Mutating a nanobody against ribosomal protein L29

Target, bacterial 50S ribosomal protein L29: MSRFIGGSAGAMAREIAEGFIIVTQNTLRRFTPEELRQLQFEIDKLLTALRAEQSPTDDPLTVQKRNRKISRLTQVTQIVQTLLQQRRG

Starting nanobody, numbered sequentially along the chain: QVQLQESGGGLVQAGGSLRLSCAASGNISSFTLVGWYRQAPGKERELVASITSSGKPKYADSVKGRFTISRDNAKNTVYLQMNSLKPEDTAVYYCAAYYIDDSDSGGGGGGVDQYWGQGTQVTVSS

Backbone model:
Amino acid sequence: MSRFIGGSAGAMAREIAEGFIIVTQNTLRRFTPEELRQLQFEIDKLLTALRAEQSPTDDPLTVQKRNRKISRLTQVTQIVQTLLQQRRG
Amino acid sequence: QVQLQESGGGLVQAGGSLRLSCAASGNISSFTLVGWYRQAPGKERELVASITSSGKPKYADSVKGRFTISRDNAKNTVYLQMNSLKPEDTAVYYCAAYYIDDSDSGGGGGGVDQYWGQGTQVTVSS
């Protein structure tokens, strides 16, 4: 069974961005370093896409929603990187 | 151990309504989060709606205002009321339940357990 919430790393990254789930170090405790890297890869793809969507004509609500998604993904990036540093051996 | 059974799918005309049920065996009250997903042919599975153990719902933008998720803990069941259905809602709908242990105690906690149903087909004709 896939350890990723939503059944895949991509699904999990999208659910993080949309605010469906809140991830802590304990949420990811049982992830392997490979799974952590897979999740980070999908997060990076979403961050790149979100930043590429930015336009000077975006209304304030659109900007706010995009920034919240970026913030959620960035928070989880910090958690994943911390866990990867702790487990390098 | 825990099994999830979806029901309530079927064929309905556009503009119609369906109510999906996700009944659990065992200890449904222990789930942190229950979600409804859908997968149309040739598309990725996507989260449609979720509900926490406290009853707080969240929705994908594509279904806000049309779908309502609810939870009946006494019946160990989570529902998805789908109104104003559109042909693009055609998909297999899956129920998933998660036990997310995010405690920071040293007692061996942490991690995610997830359980999935077999899916129920929803077909919306124009």
């Amino acid at each position: 069974m896939s350890r990723f919430i939503g059944g895949s790393a991509g699904a999990m990254a999208r659910e993080i961005a949309e605010g469906f789930i809140i991830v802590t170090q304990n949420t990811l405790r049982r992830f392997t370093p490979e799974e952590l890297r897979q999740l980070q890869f999908e997060i990076d793809k979403l961050l790149t896409a979100l930043r590429a969507e930015q336009s000077p004509t975006d209304d304030p609500l659109t900007v706010q929603k995009r920034n919240r998604k970026i913030s959620r993904l960035t928070q989880v990036t910090q958690i994943v990187q911390t866990l990867l540093q702790q487990r390098r051996g | 151990q825990v099994q999830l059974q979806e029901s309530g799918g079927g064929l309905v005309q556009a503009g119609g309504s369906l109510r999906l049920s996700c009944a659990a065996s065992g200890n449904i009250s222990s789930f942190t989060l229950v979600g409804w997903y859908r997968q149309a042919p040739g598309k990725e599975r996507e989260l449609v709606a979720s509900i926490t153990s406290s009853g707080k719902p969240k929705y994908a933008d594509s279904v806000k205002g049309r779908f309502t998720i609810s939870r009946d803990n006494a019946k160990n069941t989570v529902y998805l009321q789908m109104n104003s259905l559109k042909p693009e809602d055609t998909a297999v709908y899956y129920c998933a339940a998660y036990y997310i242990d995010d405690s920071d105690s040293g007692g061996g906690g942490g991690g995610v357990d997830q359980y999935w149903g077999q899916g129920t087909q929803v077909t919306v004709s124009s």

All structures and binding outcomes here are computed predictions, and none is a measurement.

The first step is K58T, in the binder's CDR2, where K58 rests against target G19 and F20. Carrying K58T, the binder is predicted to interact more weakly than the parent sequence, the best design so far. No reliable pose emerges. Threonine is probably too short to replace the lysine's hydrocarbon stem on this loop. K58 stays.

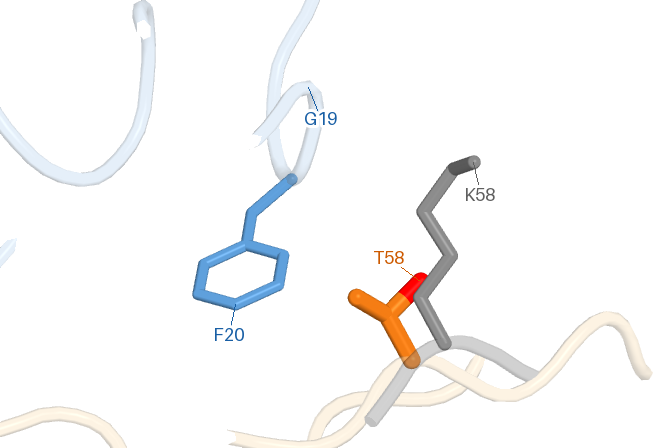
K58T beside target G19 and F20, with the old side chain gray, the new one orange and target residues blue. These views use one predicted model apiece and draw its polar contacts as dashes; only those that persist from model to model count as bonds in the text.

Next is L33M+G111D. L33, in CDR1, grazes target F20 and I21, while G111, in CDR3, makes a backbone-to-backbone hydrogen bond with target N26. With both mutations, the predicted association seems to hold. M33 packs against target I21 and D111 forms a salt bridge with target R30, but binder V112 loses its contacts with target T27 and R30, and binder D102 its bond to target N26. Gains and losses may cancel. Neither mutation is kept.

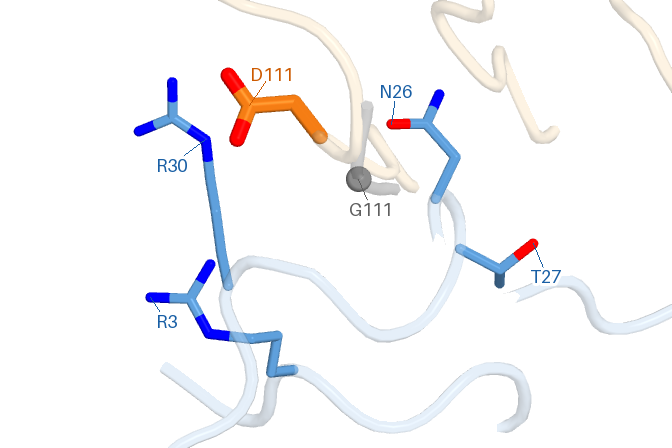
G111D with target R3, N26, T27 and R30.

Q114L replaces a CDR3 glutamine that hydrogen-bonds to the target backbone at S2 and F4. The binder is predicted to underperform the parent sequence by a wide margin, and cannot be placed with confidence. Leucine has similar bulk but no amide, so it likely leaves that backbone without a partner. Q114 remains.

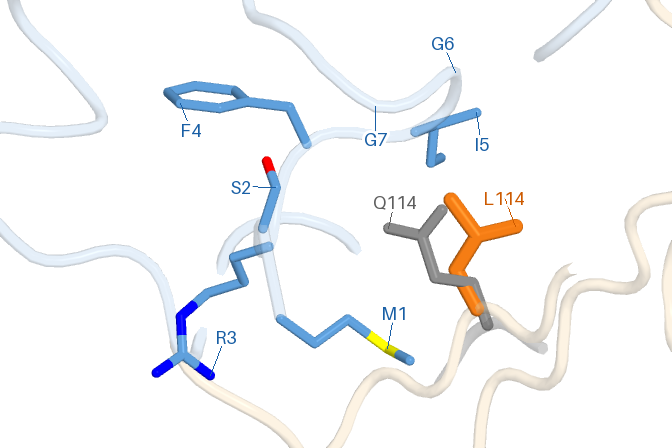
Q114L laid onto the parent's pose, with target residues M1 through G7.

S105D+V112F changes two CDR3 positions. S105 has no persistent contact; V112 lies against target I5 and T27, and its backbone bonds to target R30. In predicted binding, the variant is improved. D105 also finds no steady partner, whereas F112 spreads across target R3, F4, I5, T27 and F31. Binder G106 gains a backbone bond to target R29, and binder Q114 trades target S2 for G6. An aromatic ring plausibly fills this largely hydrophobic patch better, though this step cannot separate the two mutations. The variant becomes the parent sequence.

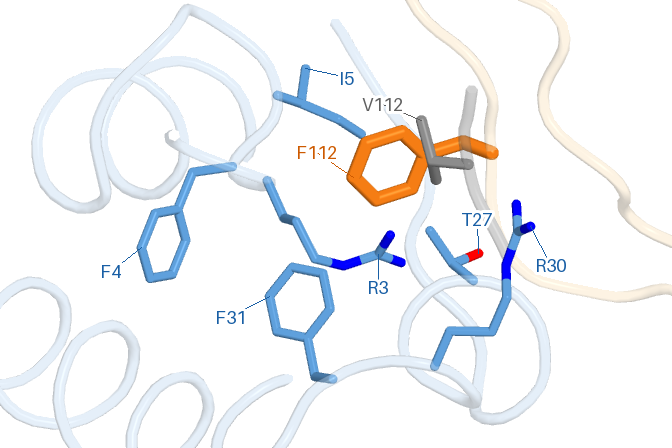
V112F among target R3, F4, I5, T27, R30 and F31.

Q114D alters the binder glutamine that now bonds to the target backbone at F4 and G6. Carrying it, the binder forms a far weaker predicted interaction than the parent sequence, with no dependable pose. Aspartate is shorter and cannot donate hydrogen bonds to backbone carbonyls, so polarity alone appears insufficient. The mutation is dropped.

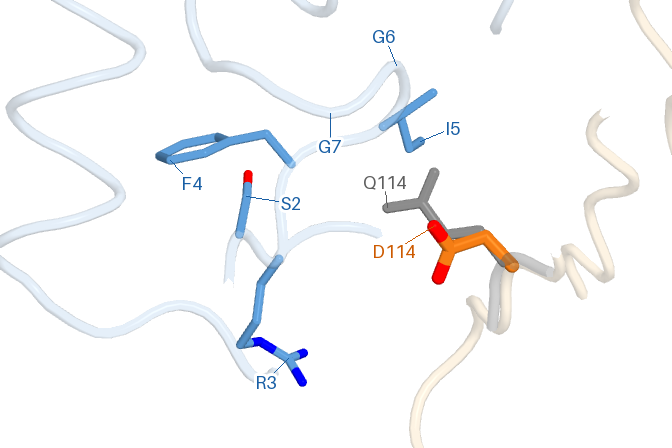
Q114D laid onto the parent's pose, with target residues S2 through G7.

G106P falls in the glycine-rich stretch of CDR3, where the G106 backbone bonds to target R29. With G106P, the modelled association seems to improve. P106 only brushes R29, so the contacts do not explain the gain. Proline may stiffen the loop in a shape suited to binding. It joins the parent sequence.

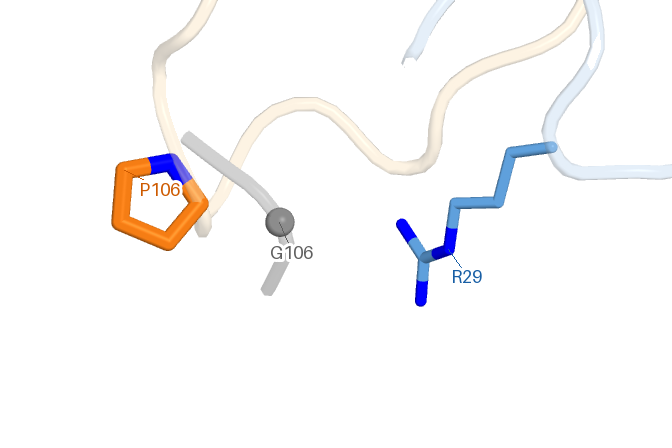
G106P next to target R29.

Further along that stretch comes G110N, at a glycine whose backbone bonds to target R30. The prediction has this binder falling far short of the parent sequence, and its placement is uncertain. A side chain here may crowd the target or disfavor a bend that glycine adopts easily. G110 is retained.

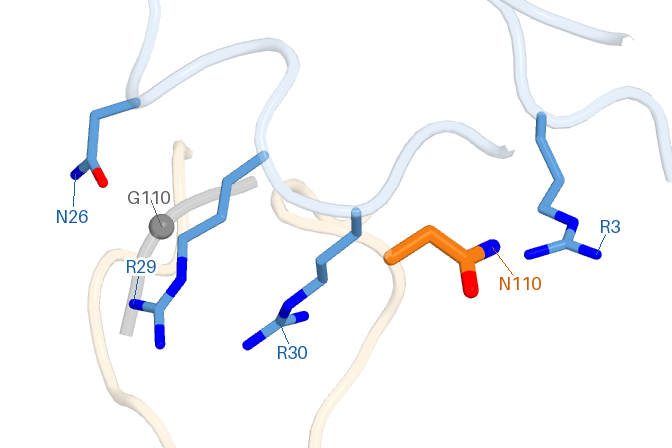
G110N laid onto the parent's pose, near target R3, N26, R29 and R30.

G111P changes the neighboring binder glycine, which pairs with the backbone of target N26. Binding-wise, the variant is predicted to be severely impaired, and no trustworthy pose results. Aspartate was tolerated here alongside L33M, so a side chain as such is unlikely to be the problem. Proline removes the backbone NH and restricts the chain's angles, either of which could break the pairing. The parent sequence stands.

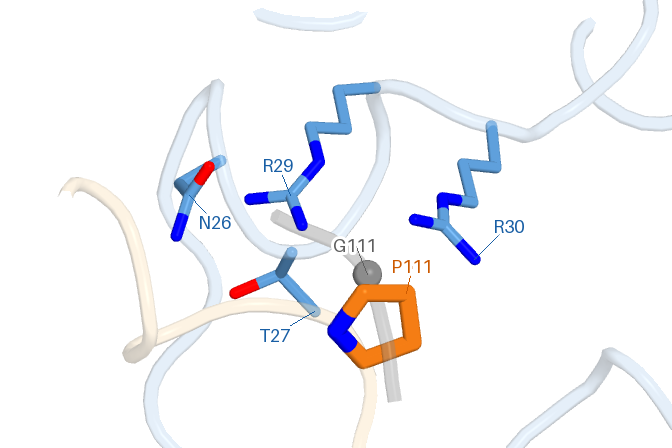
G111P with target N26, T27, R29 and R30.

In K58Q+Y98R, binder K58 starts against target G19 and F20, and Y98, in CDR3, packs against target I5 and bonds to the backbone of target G6. Carrying the pair, the binder is expected to interact more weakly than the parent sequence. Q58 keeps F20 but loses G19. R98 keeps I5 and exchanges the G6 bond for a salt bridge with target E15. The new charge pair apparently does not repay the losses, though the cost cannot be assigned to either mutation. Both are discarded.

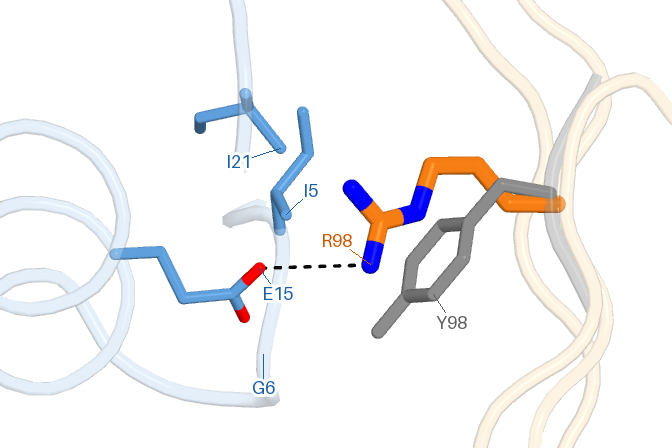
Y98R with target I5, G6, E15 and I21.

D105S+D113G removes two CDR3 aspartates: D105 lightly touches target N26, and D113 lightly touches target R30. With these mutations, the predicted association seems to deteriorate sharply, leaving no credible pose. Such faint contacts do not account for this. Less negative charge near the target's arginines, or a looser loop, might contribute, but neither mutation is isolated. Both aspartates stay.

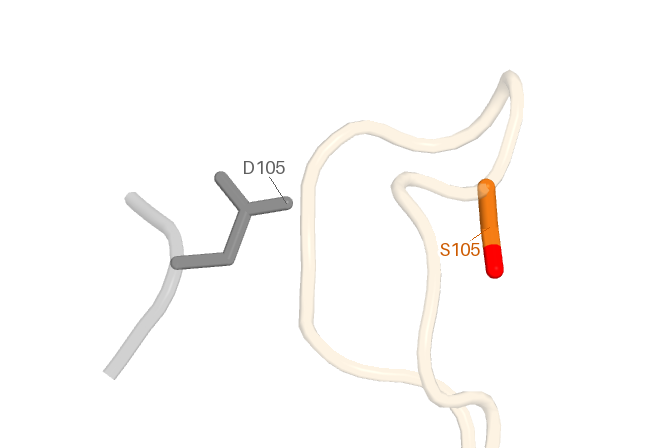
D105S laid onto the parent's pose, with no target residue close enough to draw.

Q114S puts serine in place of the binder glutamine bonded to the backbone of target F4 and G6. This binder is computed to perform far below the parent sequence, without a settled pose. Serine can donate a hydrogen bond but probably cannot reach. Taken with leucine and aspartate, this suggests the position needs both glutamine's length and its amide. Q114 is kept.

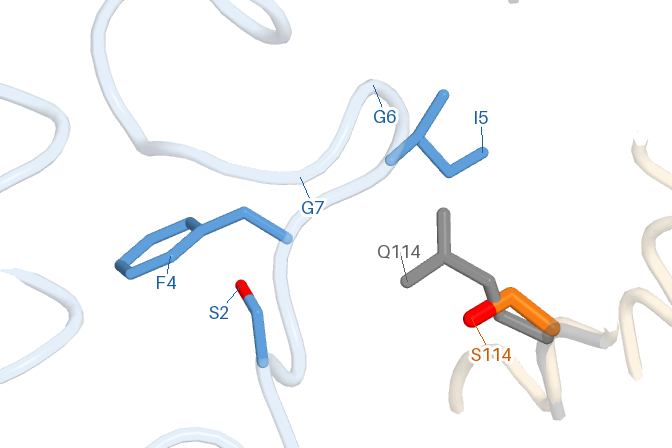
Q114S with target S2, F4, I5, G6 and G7.

The next step is D101F, in CDR3, where D101 bonds to target N26 through both backbone and side chain. Predicted binding is essentially unchanged. F101 keeps the backbone bond and loses the other, suggesting that the main chain matters more here. The mutation is not adopted.

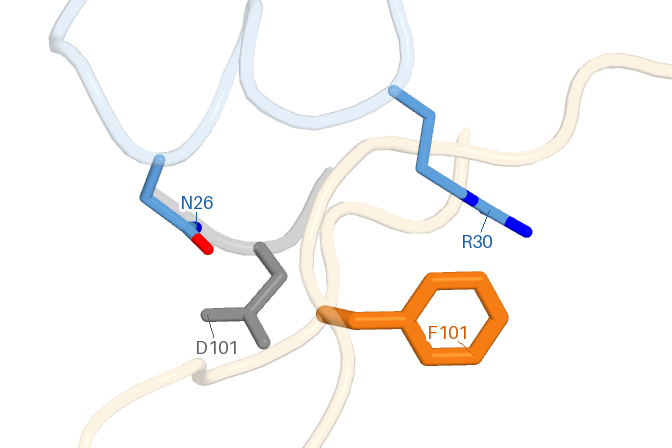
D101F near target N26 and R30.

G110S adds a small side chain to the binder glycine whose backbone bonds to target R30. Carrying G110S, the binder has a much weaker predicted interaction than the parent sequence, and no clear pose. That even serine is so costly points to a need for glycine's compactness or backbone freedom. G110 remains.

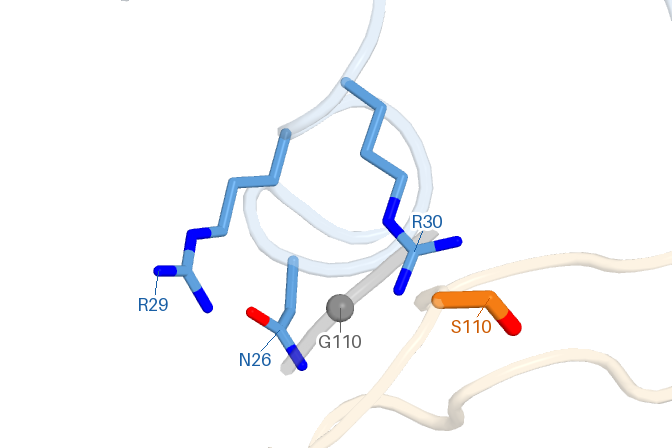
G110S laid onto the parent's pose, near target N26, R29 and R30.

F112V restores the starting residue where the binder's ring covers target R3, F4, I5 and F31. With F112V, the modelled association seems to worsen greatly. V112 regains a backbone bond to target R30 but packs only against I5, and binder Q114 shifts from target G6 back to S2. This single mutation shows that the parent's predicted binding depends on F112, probably for its broad hydrophobic coverage. Phenylalanine stays.

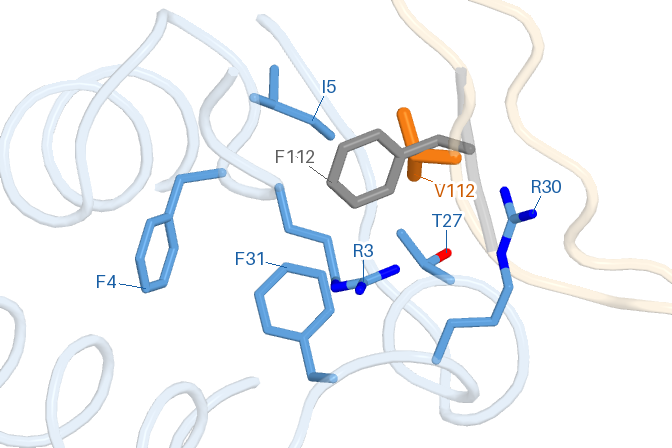
F112V among target R3, F4, I5, T27, R30 and F31.

I100F enlarges a CDR3 residue that just reaches target I5, I21 and T27. In the prediction, the binder performs like the parent sequence. F100 packs against target I5 and T27, while binder F112 gains T27 and loses target R3 and F4. The two rings may compete for one patch, redistributing contact without adding much. I100 is retained.

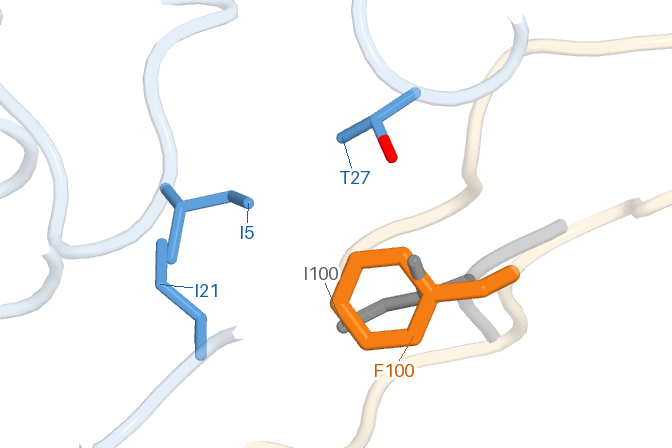
I100F with target I5, I21 and T27.

G110E places an acidic side chain on the binder residue whose backbone bonds to target R30. Binding-wise, the variant is predicted to be heavily impaired, with no convincing pose. An opposite charge near the arginine offers no rescue. As with asparagine and serine, losing glycine itself is the likely cause. The parent sequence is unchanged.

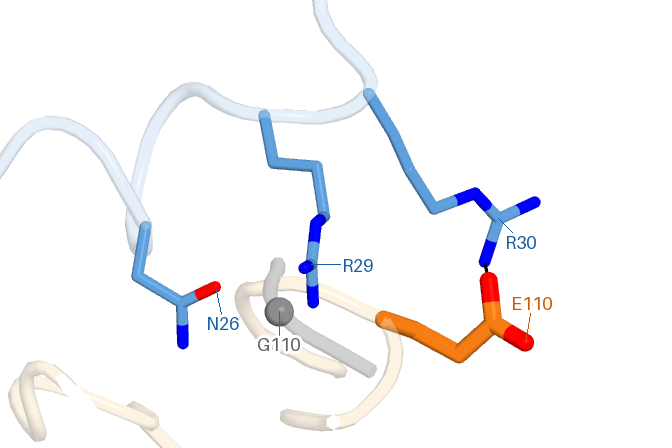
G110E with target N26, R29 and R30.

S50R+G111S combines a mutation in CDR2, where S50 skims target F20, with one at the CDR3 glycine paired to the backbone of target N26. Carrying both, the binder is expected to interact far more weakly than the parent sequence, and its position is unresolved. Arginine may be too bulky beside F20, or serine may disturb the loop. The earlier tolerance of D111 makes R50 a plausible cause, but does not establish it. Neither is carried forward.

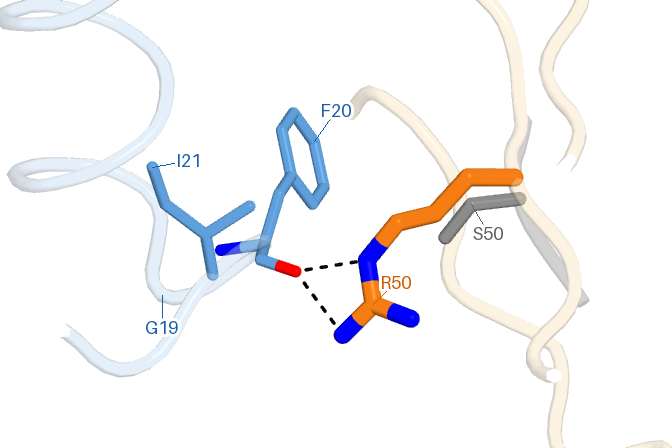
S50R beside target G19, F20 and I21.

D102Q changes a CDR3 aspartate in marginal contact with target I22, T24 and T27. With D102Q, the predicted association seems to improve. Q102 packs against I22 and hydrogen-bonds to its backbone. Nearby, binder I100 settles against target I5, and binder D101 and D105 gain contacts with target N26. A longer, neutral side chain that can donate hydrogen bonds likely suits this partly hydrophobic loop. The mutation is kept.

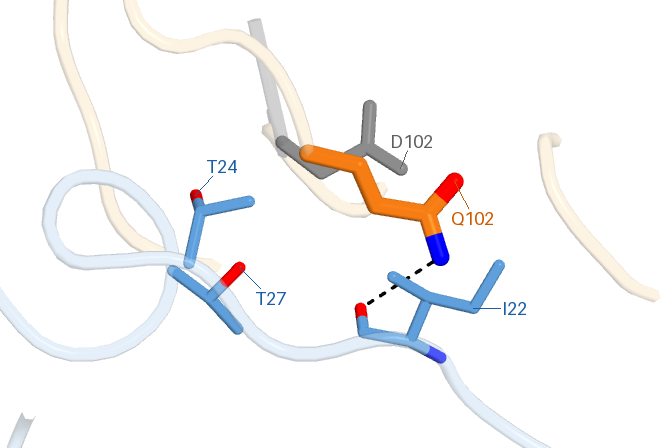
D102Q with target I22, T24 and T27.

The best design carries D102Q+S105D+G106P+V112F. It has a confidently modelled interface and is predicted to bind far better than the starting nanobody.

Final sequence: QVQLQESGGGLVQAGGSLRLSCAASGNISSFTLVGWYRQAPGKERELVASITSSGKPKYADSVKGRFTISRDNAKNTVYLQMNSLKPEDTAVYYCAAYYIDQSDDPGGGGGFDQYWGQGTQVTVSS

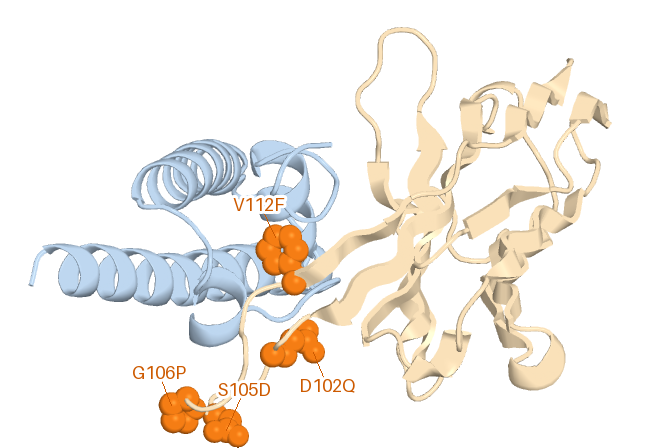
The whole final complex, with the target pale blue, the binder pale orange and side chains that differ from the start as orange spheres.

For this target, the predictions favor an interface carried largely by CDR3. Binder position 112 wants a large hydrophobic ring over target R3, F4, I5 and F31, and position 114 wants glutamine to reach the target backbone at S2, F4 and G6. Glutamine is also preferred to aspartate at binder position 102, beside target I22. The binder's backbone meets target N26, R29 and R30 best with proline at 106 and glycine at 110 and 111, although 111 tolerates aspartate in one pairing.

The models also favor keeping binder K58 against target G19 and F20. Binder Y98, D105 and D113 are worth retaining, though each is changed only in combination. The binder's framework supplies contacts that no step tests: Y37 and L47 at target E15, E44 at target R14, and W116 at target M1 and G6.

The predictions argue against side chains at binder position 110, proline at 111, a small residue at 112, and shorter or nonpolar replacements at 114. Extra rings at binder positions 100 and 101 bring no predicted gain, nor do the variants that add salt bridges at 98 or 111.